# Mutating a nanobody against a Rieske domain-containing protein

The target was a Rieske domain-containing protein from unclassified Candidatus Heimdallarchaeota, possibly just one domain of it.

Target sequence: MGFIPVIHMTELVKVGNISDFKENELTSFNVEGIELMGTIIDGQYHVTSRICSHKYFDLTKGHYADGFVTCTLHTSIFNIESGDALNPPATENIEIYQTVIENDFVYINIA

Starting nanobody, numbered sequentially along the chain: EVQLVESGGGLVQAGGSLRLSCVASGINIGTAPIAWYRQPPGNERDWVATIIQDFIVYADSVKGRFTVSRDNAKNTLYLQMNSLEPEDTATYYCWDLKRDIWGQGTLVTVSS

The two are predicted to dock like this:
Amino acid sequence: MGFIPVIHMTELVKVGNISDFKENELTSFNVEGIELMGTIIDGQYHVTSRICSHKYFDLTKGHYADGFVTCTLHTSIFNIESGDALNPPATENIEIYQTVIENDFVYINIA
Amino acid sequence: EVQLVESGGGLVQAGGSLRLSCVASGINIGTAPIAWYRQPPGNERDWVATIIQDFIVYADSVKGRFTVSRDNAKNTLYLQMNSLEPEDTATYYCWDLKRDIWGQGTLVTVSS
């Protein structure tokens, strides 16, 4: 085994251990100044911004079920898989990040 | 094949009530994330309410007047509309958020 995967994993940032992620529940992460959340949907790890795109609100404090999170401050709903804002007042999507799993850790590409 | 079929629309006087039905086939209404939208004549669609499992969220314009409920045995989602106003005149649609499937709509006309 060489050392090349660490050196050549440019643009990847470690988010947390796979055991930190749960189905049907959002976990908060703070990574290099980025406020993130993560969950498991159908066996896949998803990481998104946890800040509502309309107004500052930590979406992990909202209501989450079945891949949809609701900002309970103003009732906007976001699809975790696509980032889509589904109803007003939010009109912009939340940021989603492609995930990579390596050595029991979840990484995201922030490029 | 997944289908949503709305019914229960009609003409009602201001202050009156109607109950709309959204009958699902090919999906389980008890677990599907469903929204109600409405399109006033000549206008864009407006969000009315969304149900995700047991969590229900309403638009401000309908809070306290409209109620979403389910009958799992009939695979049906309901929209109970009370204290109707002329501004509630619209075609009402149900929408499966996950599958991006819309019903054909049911027209509600509220006369003053």

All structures and binding outcomes here were computed rather than measured.

## p.Thr50Asn + p.Phe55Tyr

According to the prediction, this mutant bound worse than the template, the best design so far (here, the starting nanobody). In CDR2, Asn50 kept threonine's contact with the target's Ile77, while Tyr55 held the target's His63 but lost Thr70. Although binder Trp95 gained target Leu86, the added polarity may have suited this patch poorly.

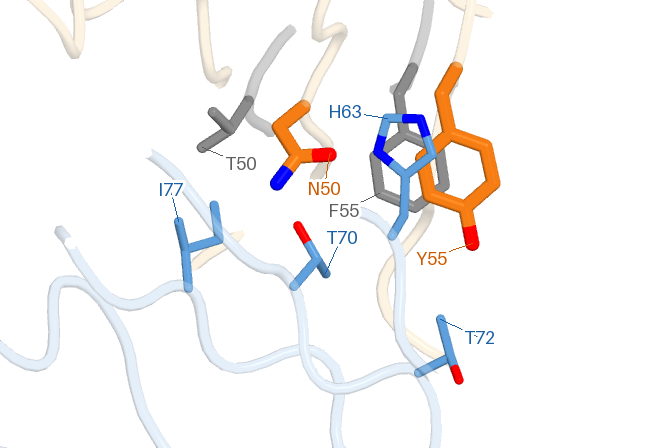
p.Thr50Asn + p.Phe55Tyr near target His63, Thr70 and Ile77, with old side chains gray, new ones orange and target residues blue. In every panel, a dashed line is a polar contact in that particular model; the text follows the consensus of the predictions, so the two can differ.

## p.Val57Gly + p.Lys98Arg

These mutations produced looser predicted binding than the template. In CDR3, Lys98 had only grazed the target's Phe68, whereas arginine hydrogen-bonded to the backbone of target Asp66 and formed a salt bridge with Glu81. Glycine, however, gave up CDR2 Val57's packing against target Thr75, and its flexibility may have added to the cost.

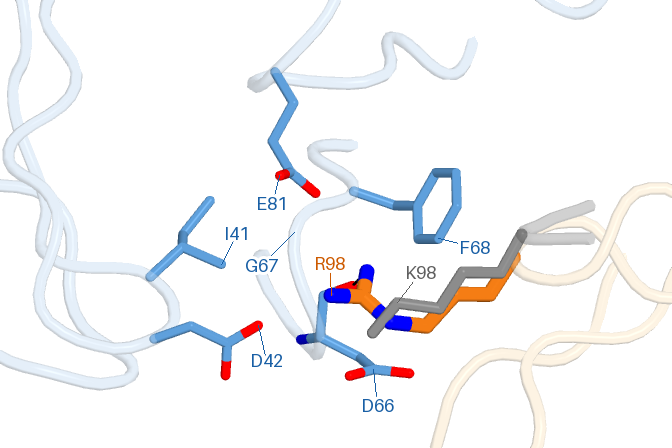
p.Lys98Arg beside target Asp66, Phe68 and Glu81.

## p.Ile52Thr + p.Phe55Leu

This pair was probably far looser than the template, by prediction, and could not be docked reliably. In CDR2, Ile52 had nestled against the target's Ala65, Phe68 and Ile77, and Phe55 against His63 and Thr70. Shrinking both plausibly removed too much nonpolar surface.

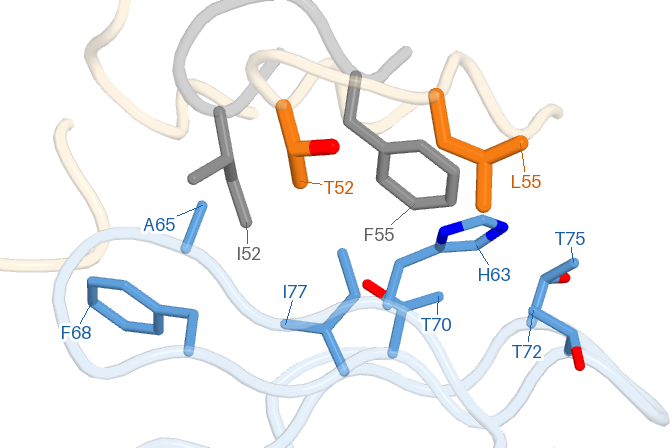
p.Ile52Thr + p.Phe55Leu near target His63, Ala65, Phe68, Thr70 and Ile77.

## p.Pro33Leu + p.Leu97Tyr

With these mutations, modelled binding held about steady. Leu33 in CDR1 added the target's Leu86 to proline's contact with Phe68. Tyr97 in CDR3 kept leucine's packing against both and hydrogen-bonded to target Asn79. Losses elsewhere may have offset this: framework Tyr37's hydrogen bond to the target's Leu86 backbone disappeared, and binder Ile52 and Gln53 left target Ala65. The template stayed.

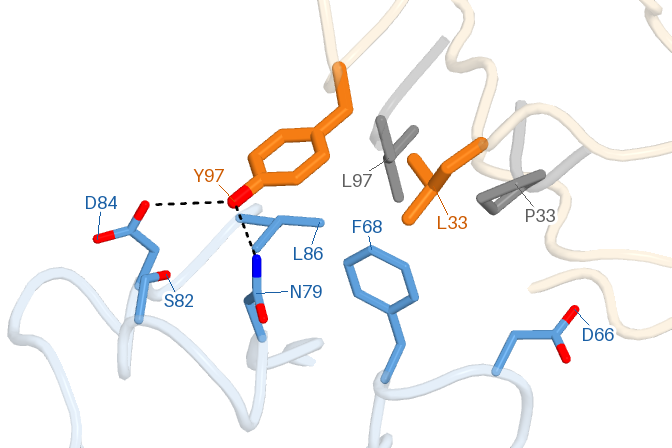
p.Pro33Leu + p.Leu97Tyr around target Phe68, Asn79 and Leu86.

## p.Thr31Asn + p.Leu97Asp

Against the template, this mutant's prediction came out far worse, with no dependable binding mode. Thr31 in CDR1 had merely brushed the target's Asp66, but Leu97 had rested on target Phe68 and Leu86. Placing a carboxylate against those greasy side chains was the likelier problem.

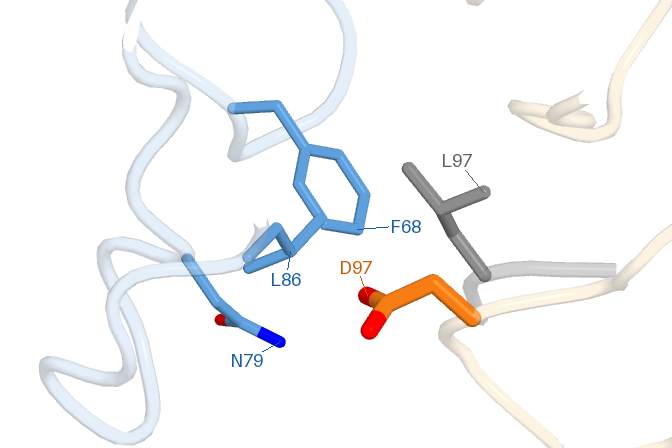
p.Leu97Asp beside target Phe68, Asn79 and Leu86.

## p.Thr50Lys + p.Phe55Leu

The prediction had this mutant binding worse than the template, and its placement was uncertain. Lysine put a charge where Thr50 had met the target's hydrophobic Ile77, while leucine removed the ring lying against target His63 and Thr70. Either could have been responsible.

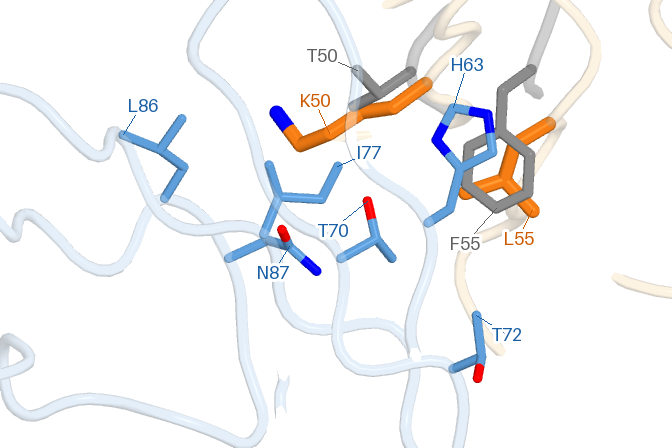
p.Thr50Lys + p.Phe55Leu near target His63, Thr70 and Ile77.

## p.Pro33Ala + p.Ile52Asn

These mutations gave far looser computed binding than the template and no convincing complex. Pro33 and Ile52 had both leaned on the target's Phe68. A smaller residue at one position and a polar amide at the other probably left that ring poorly covered.

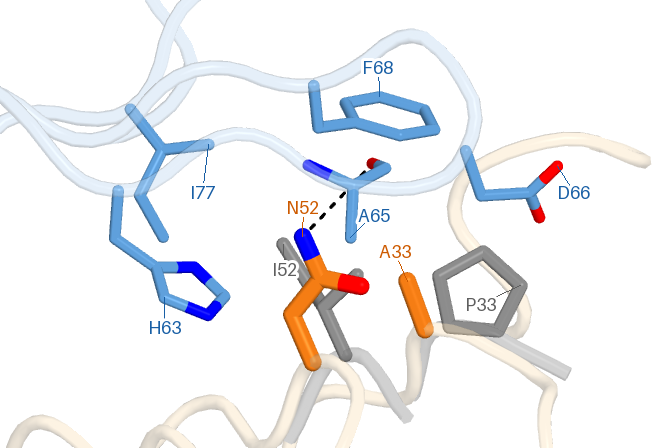
p.Pro33Ala + p.Ile52Asn around target Ala65, Phe68 and Ile77.

## p.Ile52Leu + p.Gln53Val

This pair was likely looser than the template, according to the model, which could not place it with confidence. Leucine is as hydrophobic as isoleucine but branches differently, so shape may have mattered against the target's Ala65, Phe68 and Ile77. Replacing CDR2's Gln53, which had also touched target Ala65, may equally have contributed.

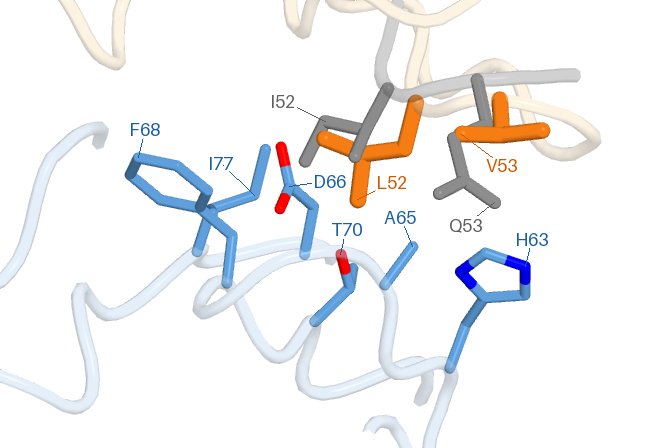
p.Ile52Leu + p.Gln53Val near target Ala65, Phe68 and Ile77.

## p.Leu97Met + p.Asp100Tyr

With this pair, modelled binding rose, and the mutant became the template. Asp100 in CDR3 had made no lasting contact, but tyrosine hydrogen-bonded to the target's Asn79 and Asp84. It also removed a negative charge near an acidic loop, which plausibly helped. Met97 kept target Phe68 while losing Leu86. Nearby, binder Lys98 settled against target Asp66, although binder Gln53 slipped off Ala65.

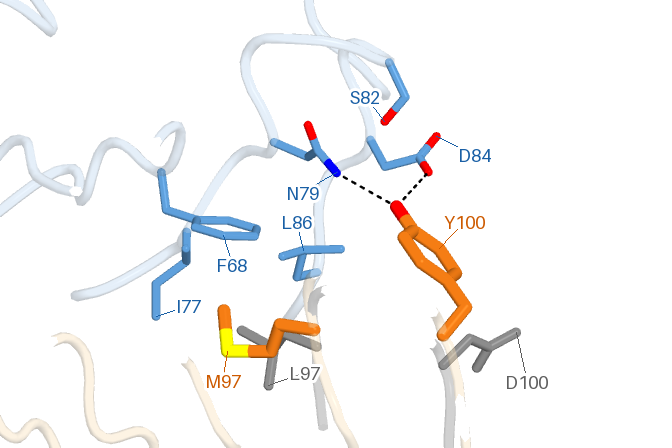
p.Leu97Met + p.Asp100Tyr around target Phe68, Asn79, Asp84 and Leu86.

## p.Ile52Tyr + p.Phe55Ser

Compared with the new template, this mutant was computed to bind far worse and found no reliable orientation. Tyrosine may have been too bulky for Ile52's spot against the target's Ala65 and Phe68, and serine too small to replace Phe55 against His63 and Thr70.

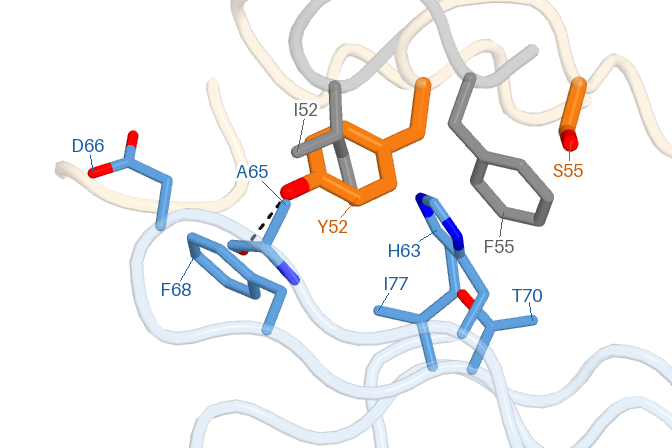
p.Ile52Tyr + p.Phe55Ser near target His63, Ala65, Phe68 and Thr70.

## p.Pro33Met + p.Tyr100Gln

According to the prediction, this mutant bound far worse than the template. Gln100 kept neither of tyrosine's links to the target's Asn79 and Asp84. Met33 touched target Asp66 as well as Phe68, but binder Ile52 shifted from target Ala65 and Phe68 toward His63, suggesting that the longer side chain crowded it.

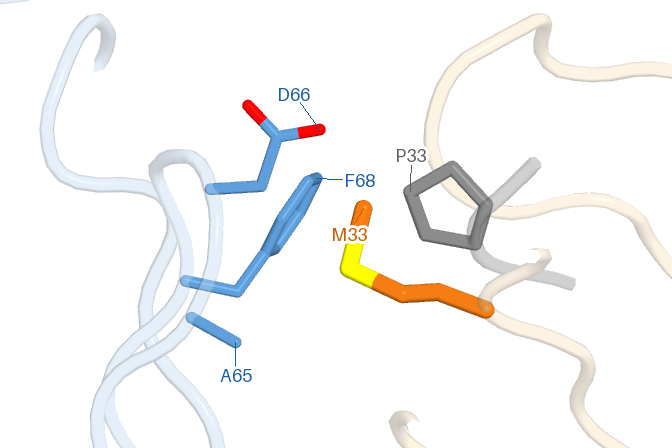
p.Pro33Met beside target Ala65, Asp66 and Phe68.

## p.Pro33Ser + p.Gln53Glu

These mutations produced tighter predicted binding and were carried forward. Ser33 preserved proline's packing against the target's Phe68 and added a hydrogen bond to Asp66, something proline cannot donate. Glu53 rested against target Ala65, which glutamine had only skimmed in the template. Both may have contributed.

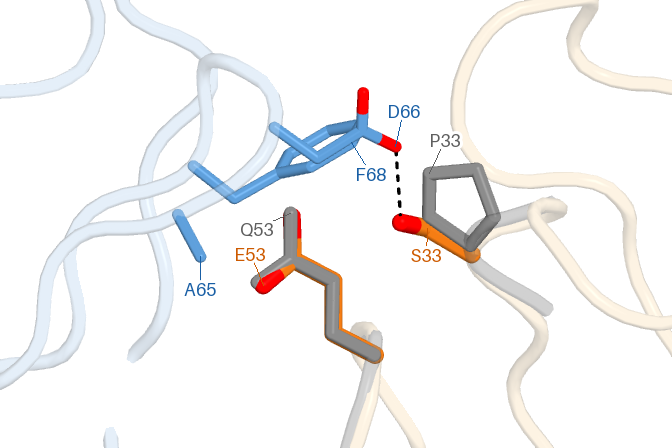
p.Pro33Ser + p.Gln53Glu near target Ala65, Asp66 and Phe68.

## p.Thr50Ile + p.Tyr100Ile

This mutant was probably looser than the template, by prediction. Ile50 added the target's Asn87 to threonine's contact with Ile77, but Ile100 could not replace tyrosine's hydrogen bond to target Asp84. Binder Glu53 and Trp95 also lost target Ala65 and Leu86, respectively. The losses apparently outweighed the extra packing.

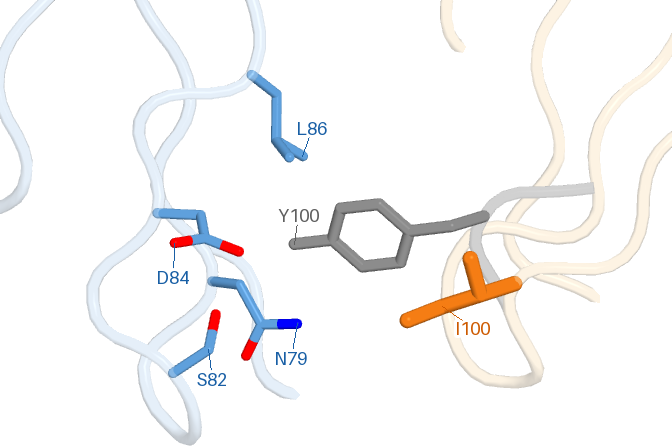
p.Tyr100Ile beside target Asn79, Ser82 and Asp84.

## p.Ile34Leu + p.Thr50Phe

With these mutations, computed binding rose, giving a new template. Where threonine had reached only the target's Ile77, Phe50 also covered Leu86 and Asn87, probably filling spare room. Binder Trp47 and Val57 gained target Pro88 and Thr75, respectively, and binder Lys98 hydrogen-bonded to the target's Asp66 backbone. Position 34 in CDR1 made no persistent contact before or after, so any effect there was presumably indirect.

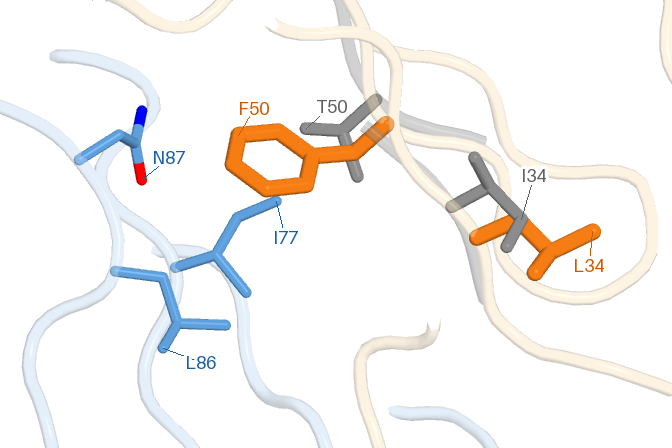
p.Ile34Leu + p.Thr50Phe with target Ile77, Leu86 and Asn87.

## p.Ser33Phe + p.Tyr100Lys

Against the template, this pair's prediction came out far worse. Phe33 touched the target's Ala65, Asp66 and Phe68 but lacked serine's hydrogen bond. As with Met33, binder Ile52 lost target Ala65 and Phe68, again suggesting crowding. Lys100, despite its positive charge, did not replace tyrosine's bonds to target Asn79, Ser82 and Asp84. Binder Tyr37 also lost its hold on the target's Leu86 backbone.

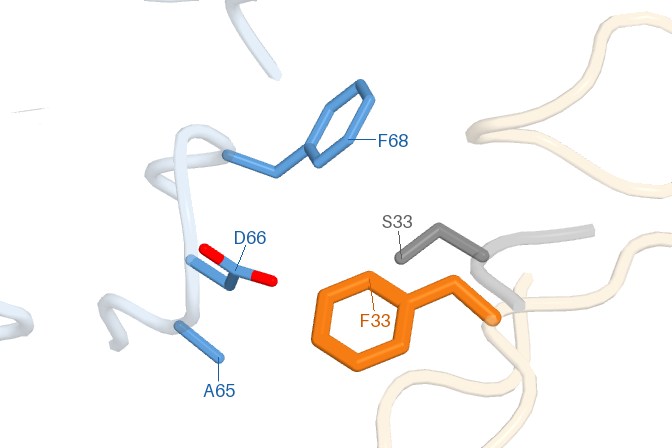
p.Ser33Phe beside target Ala65, Asp66 and Phe68.

## p.Phe50Ser + p.Phe55Ser

The model had this mutant binding worse than the template. The serines scarcely reached the target's Ile77 and His63, leaving the surface under both former rings largely uncovered. Binder Trp47 and Val57 lost their packing against target Pro88 and Thr75, and binder Lys98 its salt bridge to Glu81, suggesting a wider loosening.

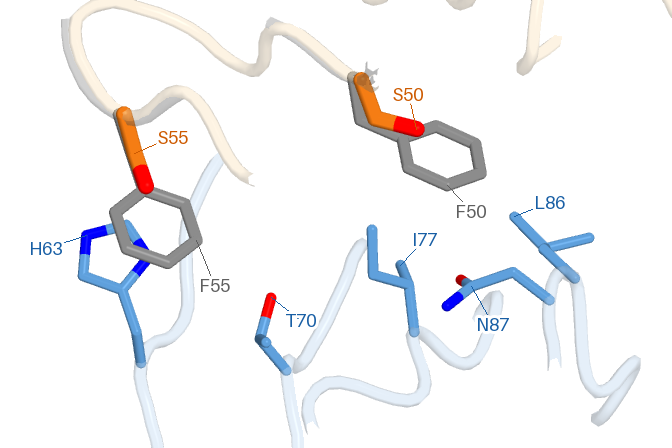
p.Phe50Ser + p.Phe55Ser near target His63, Thr70, Ile77, Leu86 and Asn87.

## p.Lys98Asp + p.Tyr100Phe

These mutations gave far looser predicted binding than the template, with no trustworthy complex. Lys98 had formed salt bridges with the target's Asp66 and Glu81, which would be expected to repel aspartate. Phe100 lacked the hydroxyl that probably mediated tyrosine's bonds to target Asn79, Ser82 and Asp84.

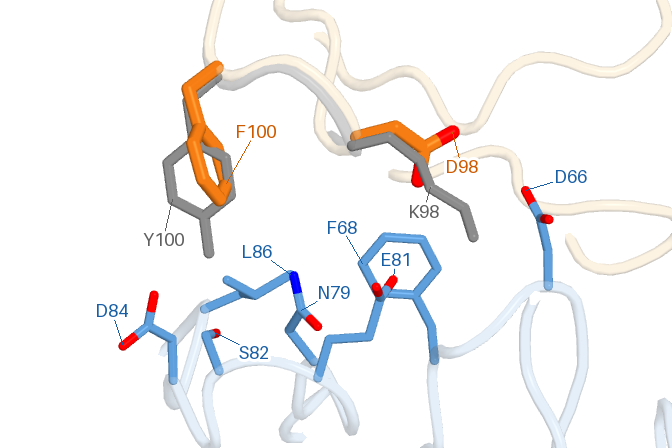
p.Lys98Asp + p.Tyr100Phe laid onto the template's pose, near target Asp66, Asn79, Glu81, Ser82 and Asp84.

## The resulting nanobody

The best design carried p.Pro33Ser + p.Ile34Leu + p.Thr50Phe + p.Gln53Glu + p.Leu97Met + p.Asp100Tyr. It was predicted to bind far better than the starting nanobody, with a confidently modelled interface.

Final sequence: EVQLVESGGGLVQAGGSLRLSCVASGINIGTASLAWYRQPPGNERDWVAFIIEDFIVYADSVKGRFTVSRDNAKNTLYLQMNSLEPEDTATYYCWDMKRYIWGQGTLVTVSS

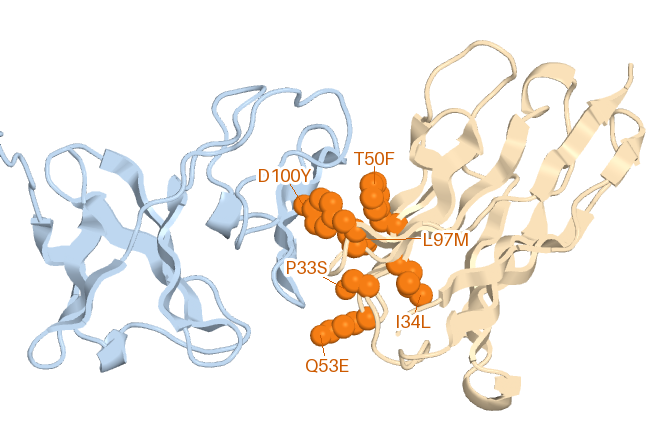
The final complex, with the target pale blue, the binder pale orange and side chains that differ from the start as orange spheres.

## What this target wants from a binder

Because mutations came in pairs, each position's role is an inference. The predictions favored a hydrophobic center built from binder Ile52 against target Ala65, Phe68 and Ile77, Phe50 against Ile77, Leu86 and Asn87, and Phe55 against His63 and Thr70. Binder Val57 on target Thr75 and Met97 on Phe68 extended it, with Glu53 resting on Ala65. Binder Tyr37, Trp47 and Trp95 held the target's loop from Leu86 to Pro88.

At the acidic rim, the predictions favored hydrogen-bond donors and a well-placed positive charge. The binder did best with a small Ser33 for target Asp66, Lys98 for Asp66 and Glu81, and Tyr100 for Asn79, Ser82 and Asp84.

Every mutant that replaced binder Ile52, Phe55 or Tyr100 was predicted to bind worse. The predictions also argued against methionine or phenylalanine at binder position 33, serine, asparagine or lysine at 50, glycine at 57, and aspartate at 97 or 98.